# Designing a minibinder against UPF0102 protein EAX62_08710

The target was UPF0102 protein EAX62_08710 from Propionibacteriaceae.

Target sequence: MAINQRAAALGVHGEDIAAAHLETLGWRIIERNWRCPAGELDIIAWDEAARAIVFVEVKSRSSTAFGDPLEAITWRKQAKLRELATLWLRVTTPRVRNIRLDAMGVLLPRGGQPEVTHVRGIGA

Starting minibinder sequence: MSRQERKDREFDEFVDMILEALKSNGMSVDEFAEESPVIFAYLVEELRKRGKSVDALREGLKRLQ

Predicted complex (target, then binder):
């Protein structure tokens, strides 16, 4: 129980950092942690400059011992994210022309500052 | 309510959400399967676990229309 809570806390902290980062870019957070039985969307945001709704997958790690956080976003995961994004769009029916999938890696070292990597347009 | 009963209710609500989205977008179950194969595969497997098939989706969609 406590170990699962610590892992969940790392993920929540990383997602908070990602959301704050997007807000420094001038993006507006539309929704976080949209869930359905088929999966989850971490952050859904509005990129004003691109005039696009962006679905942002967030991966957090405490070190690079298990590889770059963004290396965990496989082709299969990208396909799933795209389908979940499509479902969200069909349910919410926003008036938009541009949709994008992004990834954010958040490295949370114990003794250092968080490091954010933001990749725009994954699978494009 | 048991954990399994809660999971089954959540799954039923998800199916209803999907069927409403299909109706609203004028999309058939077959078109959905082609456009969302990962979600569709999840649905088929969860239906199979519950003794149902893809026909349950078609019948459900027909009732909404």
């Amino acid at each position: 129980m406590a170990i699962n809570q610590r892992a969940a806390a790392l993920g929540v902290h990383g997602e908070d950092i990602a959301a704050a980062h997007l807000e420094t870019l001038g993006w507006r957070i539309i929704e976080r942690n949209w869930r359905c039985p088929a999966g989850e969307l971490d952050i859904i945001a509005w990129d004003e400059a691109a005039r696009a709704i962006v679905f942002v997958e967030v991966k957090s790690r405490s070190s690079t011992a298990f590889g770059d956080p963004l290396e965990a976003i496989t082709w299969r995961k990208q396909a799933k994210l795209r389908e979940l994004a499509t479902l969200w769009l069909r349910v919410t029916t926003p008036r938009v022309r541009n949709i994008r999938l992004d990834a954010m890696g958040v490295l949370l070292p114990r003794g250092g500052q968080p490091e954010v990597t933001h990749v725009r347009g994954i699978g494009a | 309510m048991s954990r399994q009963e809660r999971k089954d209710r959540e799954f039923d609500e998800f199916v209803d959400m999907i069927l409403e989205a299909l109706k609203s977008n004028g999309m058939s179950v077959d078109e959905f399967a082609e456009e969302s194969p990962v979600i569709f595969a999840y649905l088929v497997e969860e239906l199979r676990k519950r003794g149902k098939s893809v026909d349950a989706l078609r019948e459900g969609l027909k009732r909404l229309q």

All structures and binding effects described here were predicted by computation, and none was measured.

## Candidate 1: Asn25Phe, Ser36Phe and Val38Leu

The predicted effect of Asn25Phe, Ser36Phe and Val38Leu on binding was severely detrimental. In the starting design, binder Asn25 in helix 1 lay against target Arg90, while loop residue Ser36 and helix 3 residue Val38 both met target Glu83. The variant could not be placed reliably on the target. Larger hydrophobic side chains may have crowded these charged residues, but no single substitution could be blamed. The starting design remained the baseline.

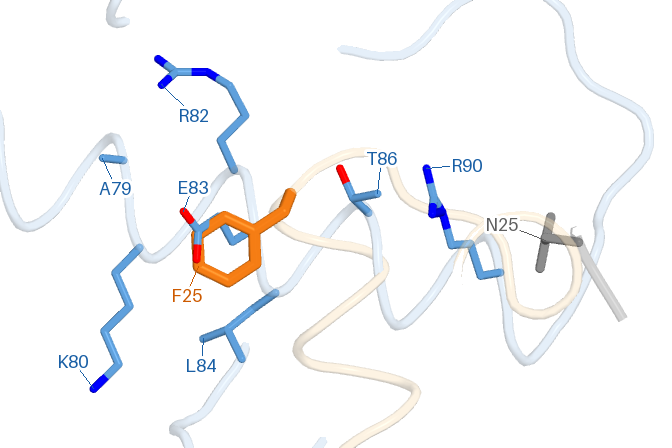
Asn25Phe overlaid on the earlier pose near target Glu83 and Arg90, with the old side chain gray, the new one orange and target residues blue. The close-ups each come from a single predicted structure, whose polar contacts are dashed; the description keeps to bonds found in a majority of the models.

## Candidate 2: Ala21Lys, Glu35Gln and Tyr42Trp

The binder was changed by Ala21Lys, Glu35Gln and Tyr42Trp, and what followed was an enhancement of predicted binding. In helix 1, Lys21 only grazed target Arg90 and Val91, whereas alanine had rested against Arg90. In helix 2, Gln35 replaced a salt bridge to that arginine with a hydrogen bond. In helix 3, Trp42 still covered target Pro37 and Ala38 but gave up tyrosine's hydrogen bond to the proline backbone. Binder Asn25 also lost contact with target Arg90, and binder Ile39 with target Leu87.

The broader indole ring may have suited the small nonpolar residues of the target loop, though its contribution was not isolated. All three substitutions entered the baseline.

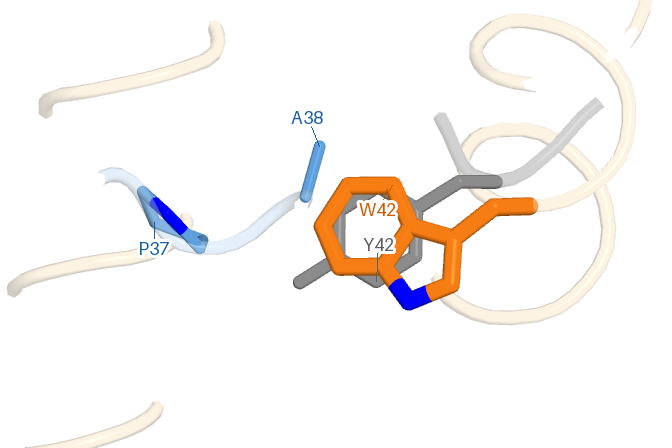
Tyr42Trp beside target Pro37 and Ala38.

## Candidate 3: Ile18Asp, Met27Trp and Val38Arg

The variant with Ile18Asp, Met27Trp and Val38Arg was expected to bind far more weakly than the baseline. Binder Ile18 in helix 1 had touched target Leu87, loop residue Met27 had touched target Arg90, and Val38 had leaned on target Lys80 and Glu83. No dependable bound structure emerged. A carboxylate beside leucine and an arginine beside lysine were both plausible liabilities, as was the bulk of tryptophan. None was kept.

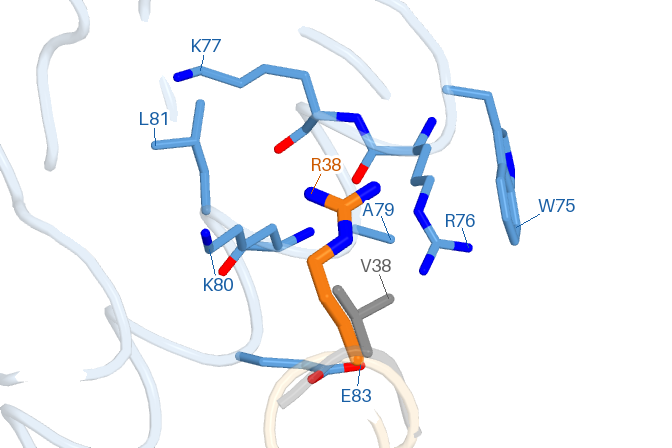
Val38Arg overlaid on the earlier pose, with target residues including Lys80 and Glu83.

## Candidate 4: Gln35Trp, Ser36His and Val38Lys

The binder bearing Gln35Trp, Ser36His and Val38Lys greatly underperformed the baseline in the predictions. This stretch, running from helix 2 into helix 3, had hydrogen-bonded to target Arg90 and fitted against target Lys80 and Glu83. The variant's position on the target was uncertain, so its contacts could not be read. Enlarging three closely spaced side chains may have spoiled the fit, and the baseline stood.

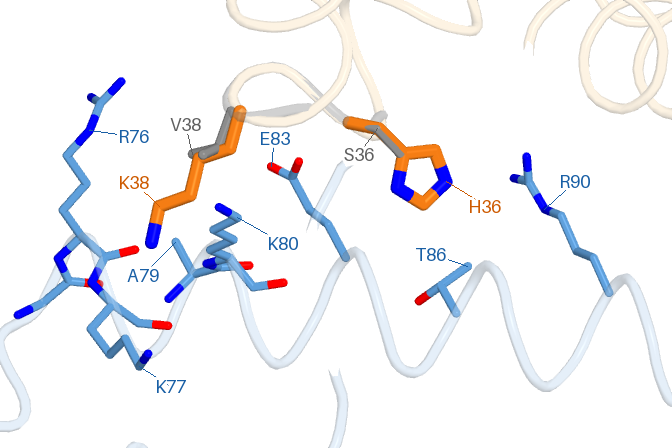
Val38Lys and Ser36His overlaid on the earlier pose near target Lys80, Glu83 and Arg90.

## Candidate 5: Val38Thr

The computed effect of Val38Thr on binding was detrimental. Threonine, which is about the size of valine, kept the contact with target Lys80 and the backbone hydrogen bond to target Glu83. It traded nonpolar packing against Glu83 for an additional hydrogen bond. A hydroxyl must shed water to form such a bond, so the exchange may not have repaid the lost packing. Valine stayed.

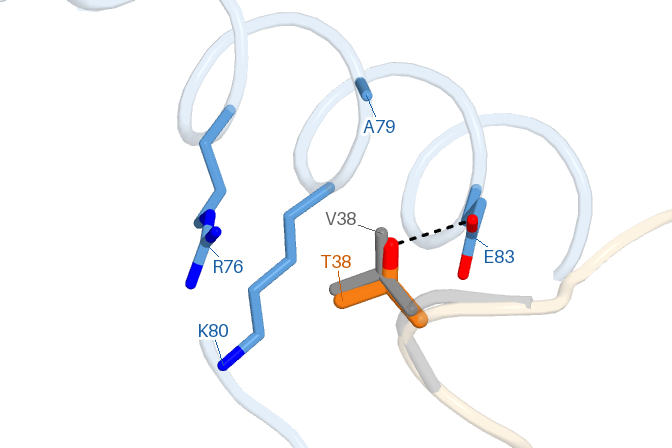
Val38Thr with target Arg76, Ala79, Lys80 and Glu83.

## Candidate 6: Lys21Ala

Lys21Ala restored the starting residue in helix 1, and the result was enhanced binding in the model. Both side chains only brushed target Arg90 and Val91, but binder Asn25 regained its contact with Arg90 while binder Ile18 lost its contact with target Leu87. Removing a positive charge near the arginine may have helped.

The reversal also suggested that the gain in candidate 2 had come from Gln35, Trp42 or both. Ala21 joined those two in the new baseline.

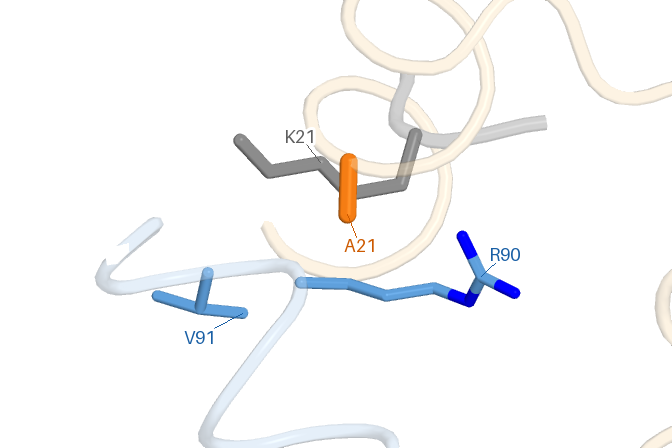
Lys21Ala beside target Arg90 and Val91.

## Candidate 7: Ile39Tyr

The Ile39Tyr variant was predicted to bind much more weakly than the baseline. From helix 3, isoleucine had reached both Ala38 in the target loop and Glu83 and Leu84 in the target helix, with a backbone hydrogen bond to Glu83 as well. With tyrosine, no credible binding arrangement was found. The space between loop and helix was probably too confined for a long, rigid ring, and Ile39 was retained.

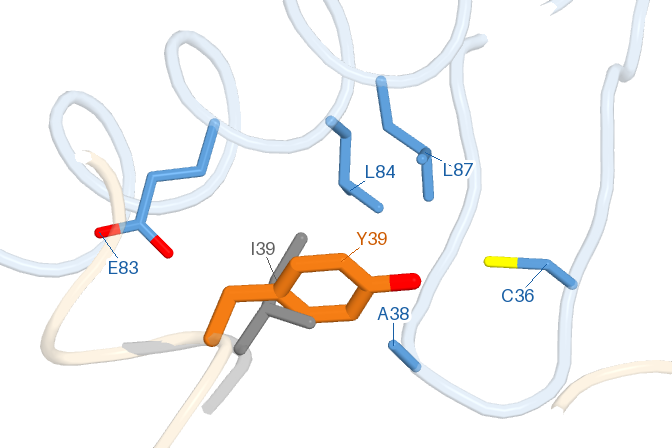
Ile39Tyr overlaid on the earlier pose among target Cys36, Ala38, Glu83, Leu84 and Leu87.

## Candidate 8: Asn25Arg, Trp42Tyr and Gln65Arg

The binder carrying Asn25Arg, Trp42Tyr and Gln65Arg fell far below the baseline in predicted binding. Arg25 still lay against target Arg90 and added a hydrogen bond to the backbone of target Leu89. Tyr42 recovered its bond to the backbone of target Pro37, and binder Ile39 again touched target Leu87. At the binder's C-terminus, position 65 made no lasting contact as either residue.

These added contacts did not explain the decline. Losing the indole or placing positive charge beside Arg90 might have contributed. The baseline was unchanged.

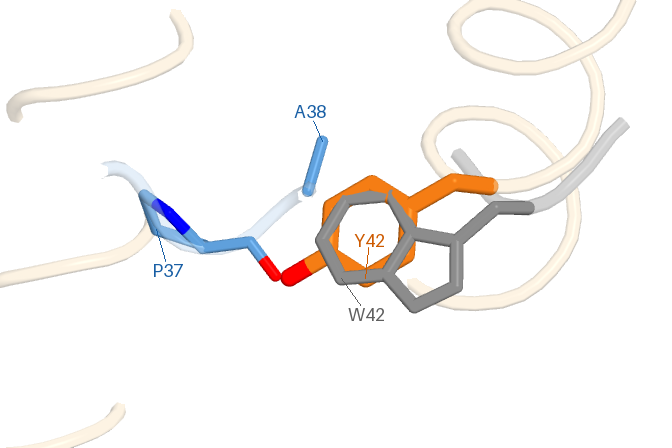
Trp42Tyr beside target Pro37 and Ala38.

## Candidate 9: Ile39Val

The modelled effect of Ile39Val on binding was strongly detrimental. Valine preserved the backbone hydrogen bond to target Glu83 but, although only one carbon smaller, lost the packing against target Ala38, Glu83 and Leu84. Together with the tyrosine result, this suggested a site with a narrow size tolerance, which isoleucine filled without crowding. Ile39 stayed.

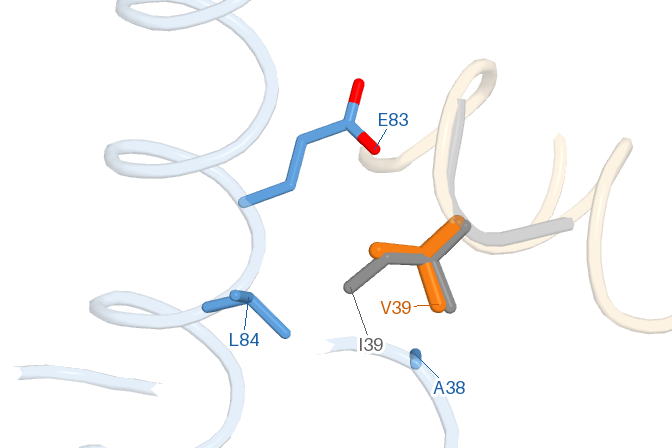
Ile39Val with target Ala38, Glu83 and Leu84.

## Candidate 10: Met27Tyr

The binder was altered by Met27Tyr, in the loop after helix 1, and a large impairment of predicted binding followed. Tyrosine rested against target Arg90 just as methionine had, so the contacts offered no clear cause. Aromatic rings often stack well on arginine, but this loop may have accommodated a flexible side chain more easily. The substitution was dropped.

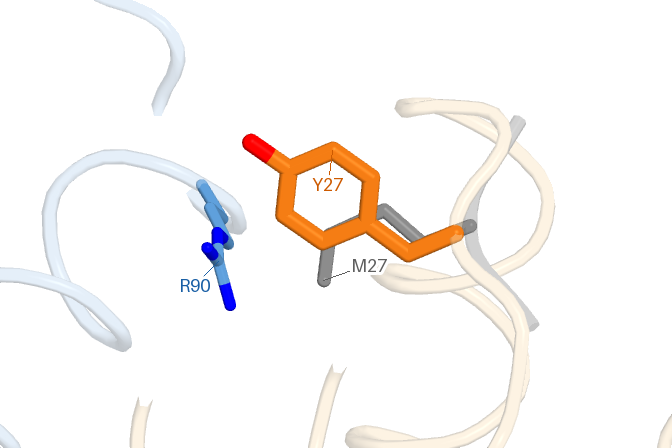
Met27Tyr beside target Arg90.

## Candidate 11: Ala21Arg

The Ala21Arg variant was expected to hold the target more weakly than the baseline did. Arginine made fuller contact with target Arg90 than alanine had, and binder Ile18 returned to target Leu87, but binder Asn25 lost its contact with Arg90. The same trade had accompanied lysine here. Both results fitted the idea that a long, positively charged residue was a poor neighbor for the target arginine. Ala21 remained.

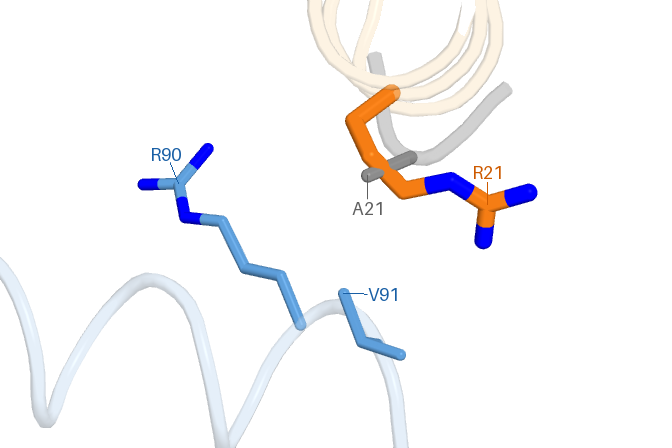
Ala21Arg beside target Arg90 and Val91.

## Candidate 12: Trp42Lys

The binder bearing Trp42Lys underperformed the baseline by a wide margin in the calculations. Tryptophan had laid a broad face over target Pro37 and Ala38, and the lysine variant yielded no trustworthy complex. A slender, charged side chain presumably could not replace the flat surface that either tryptophan or tyrosine had offered this loop. Trp42 was kept.

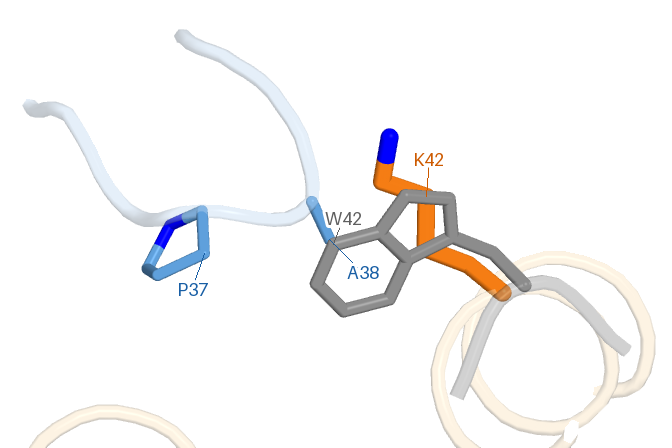
Trp42Lys overlaid on the earlier pose beside target Pro37 and Ala38.

## Candidate 13: Glu10Gln, Ala21Gly and Ile39Val

The combined effect of Glu10Gln, Ala21Gly and Ile39Val on predicted binding was highly detrimental. Position 10 in helix 1 only skimmed target Pro37 before and after, while Gly21 lost alanine's light touch on target Arg90 and Val91. Val39 again kept only its backbone hydrogen bond to target Glu83, and the binder shifted on the target. Ile39Val had been very costly alone and could have accounted for the result, leaving the other two effects unknown. None was carried forward.

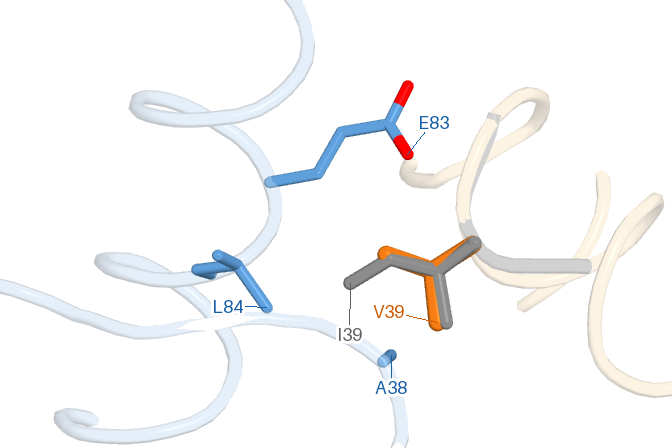
Ile39Val near target Ala38, Glu83 and Leu84.

## Candidate 14: Met27Gln

The binder was changed by Met27Gln, with essentially no net effect on computed binding. Glutamine hydrogen-bonded to target Arg90 where methionine had packed against it, and binder Asn25 lost its own contact with that arginine. The gain and losses apparently balanced, suggesting that this loop position could accept a flexible polar side chain. The baseline kept methionine.

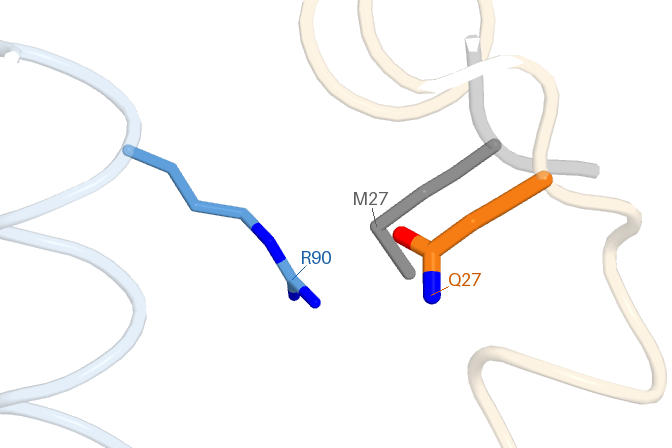
Met27Gln beside target Arg90.

## Candidate 15: Met27Glu

The Met27Glu variant was predicted to bind more tightly than the baseline. Glutamate preserved the packing against target Arg90 and added a salt bridge. Other binder residues also gathered around that arginine: Ala21 and Phe32 of helix 2 settled against it and Ser36 formed a hydrogen bond, although the Asn25 contact was lost.

Glutamine has nearly the same shape and had made little difference, so the negative charge was the likely source of the gain. Glu27 entered the baseline.

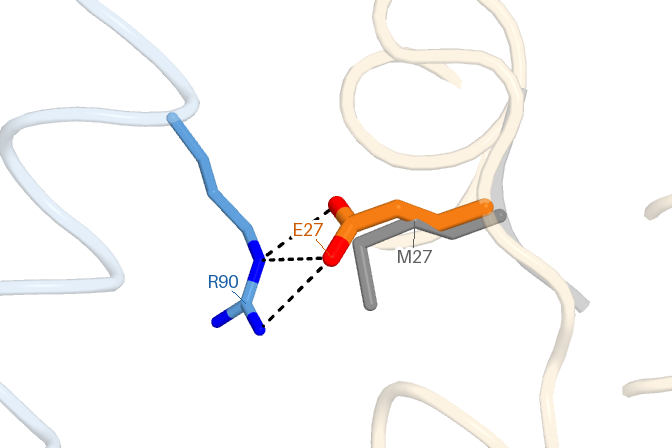
Met27Glu beside target Arg90.

## Candidate 16: Ala21Ile, Leu22Ile and Pro37Leu

The binder with Ala21Ile, Leu22Ile and Pro37Leu performed far worse than the baseline in the predictions. In helix 1, Ala21 had sat against target Arg90 and Leu22 had just reached it, while the binder's own Pro37 had met target Glu83. The variant had no reliable placement. Crowding near Arg90 or losing the rigid proline at the start of helix 3 might have been responsible, but these could not be separated. The baseline stood.

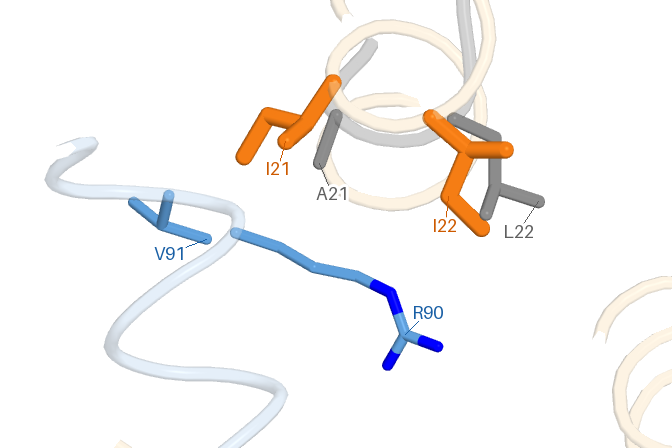
Ala21Ile and Leu22Ile overlaid on the earlier pose near target Arg90 and Val91.

## The resulting design and what the target favored

The best design was candidate 15, which differed from the start by Met27Glu, Glu35Gln and Tyr42Trp. Its predicted binding was far better than that of the starting design, and its interface was modelled with confidence.

Final sequence: MSRQERKDREFDEFVDMILEALKSNGESVDEFAEQSPVIFAWLVEELRKRGKSVDALREGLKRLQ

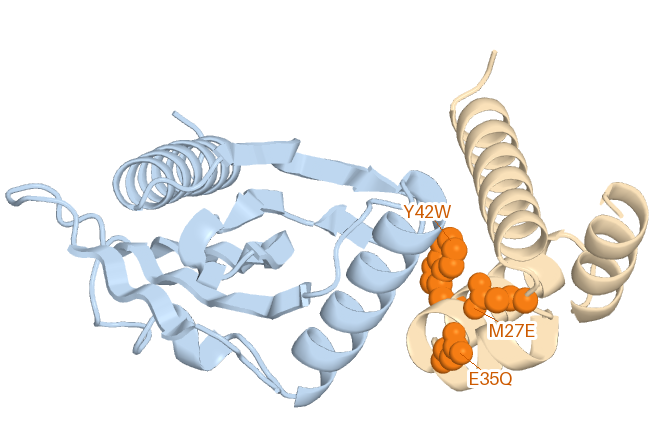
The whole final complex, with the target pale blue, the binder pale orange and side chains that differ from the start shown as orange spheres.

The predictions favored hydrophobic cover across the target's loop and neighboring helix. Binder Phe14 spanned target Cys36, Pro37, Ala38 and Leu87, and binder Met17 met target Leu87 and Val91, although neither position was varied. Binder position 42 favored an aromatic face over target Pro37 and Ala38, with tryptophan in the best design. Position 39 called for isoleucine between target Ala38 and Leu84, and position 38 preferred valine to threonine against target Lys80 and Glu83. Binder Ser36 and Pro37, along with backbone hydrogen bonds from Val38 and Ile39, completed the fit around Glu83.

Around target Arg90, the predictions favored a flexible acidic residue at binder position 27 and a small alanine at 21, accompanied by packing from Phe32 and hydrogen bonds from Gln35 and Ser36. They argued against positive charge at 21 or 42, tyrosine at 27, and shrinking or enlarging Ile39. Added bulk at positions 36 to 38 also looked risky, although it was tested only in combinations.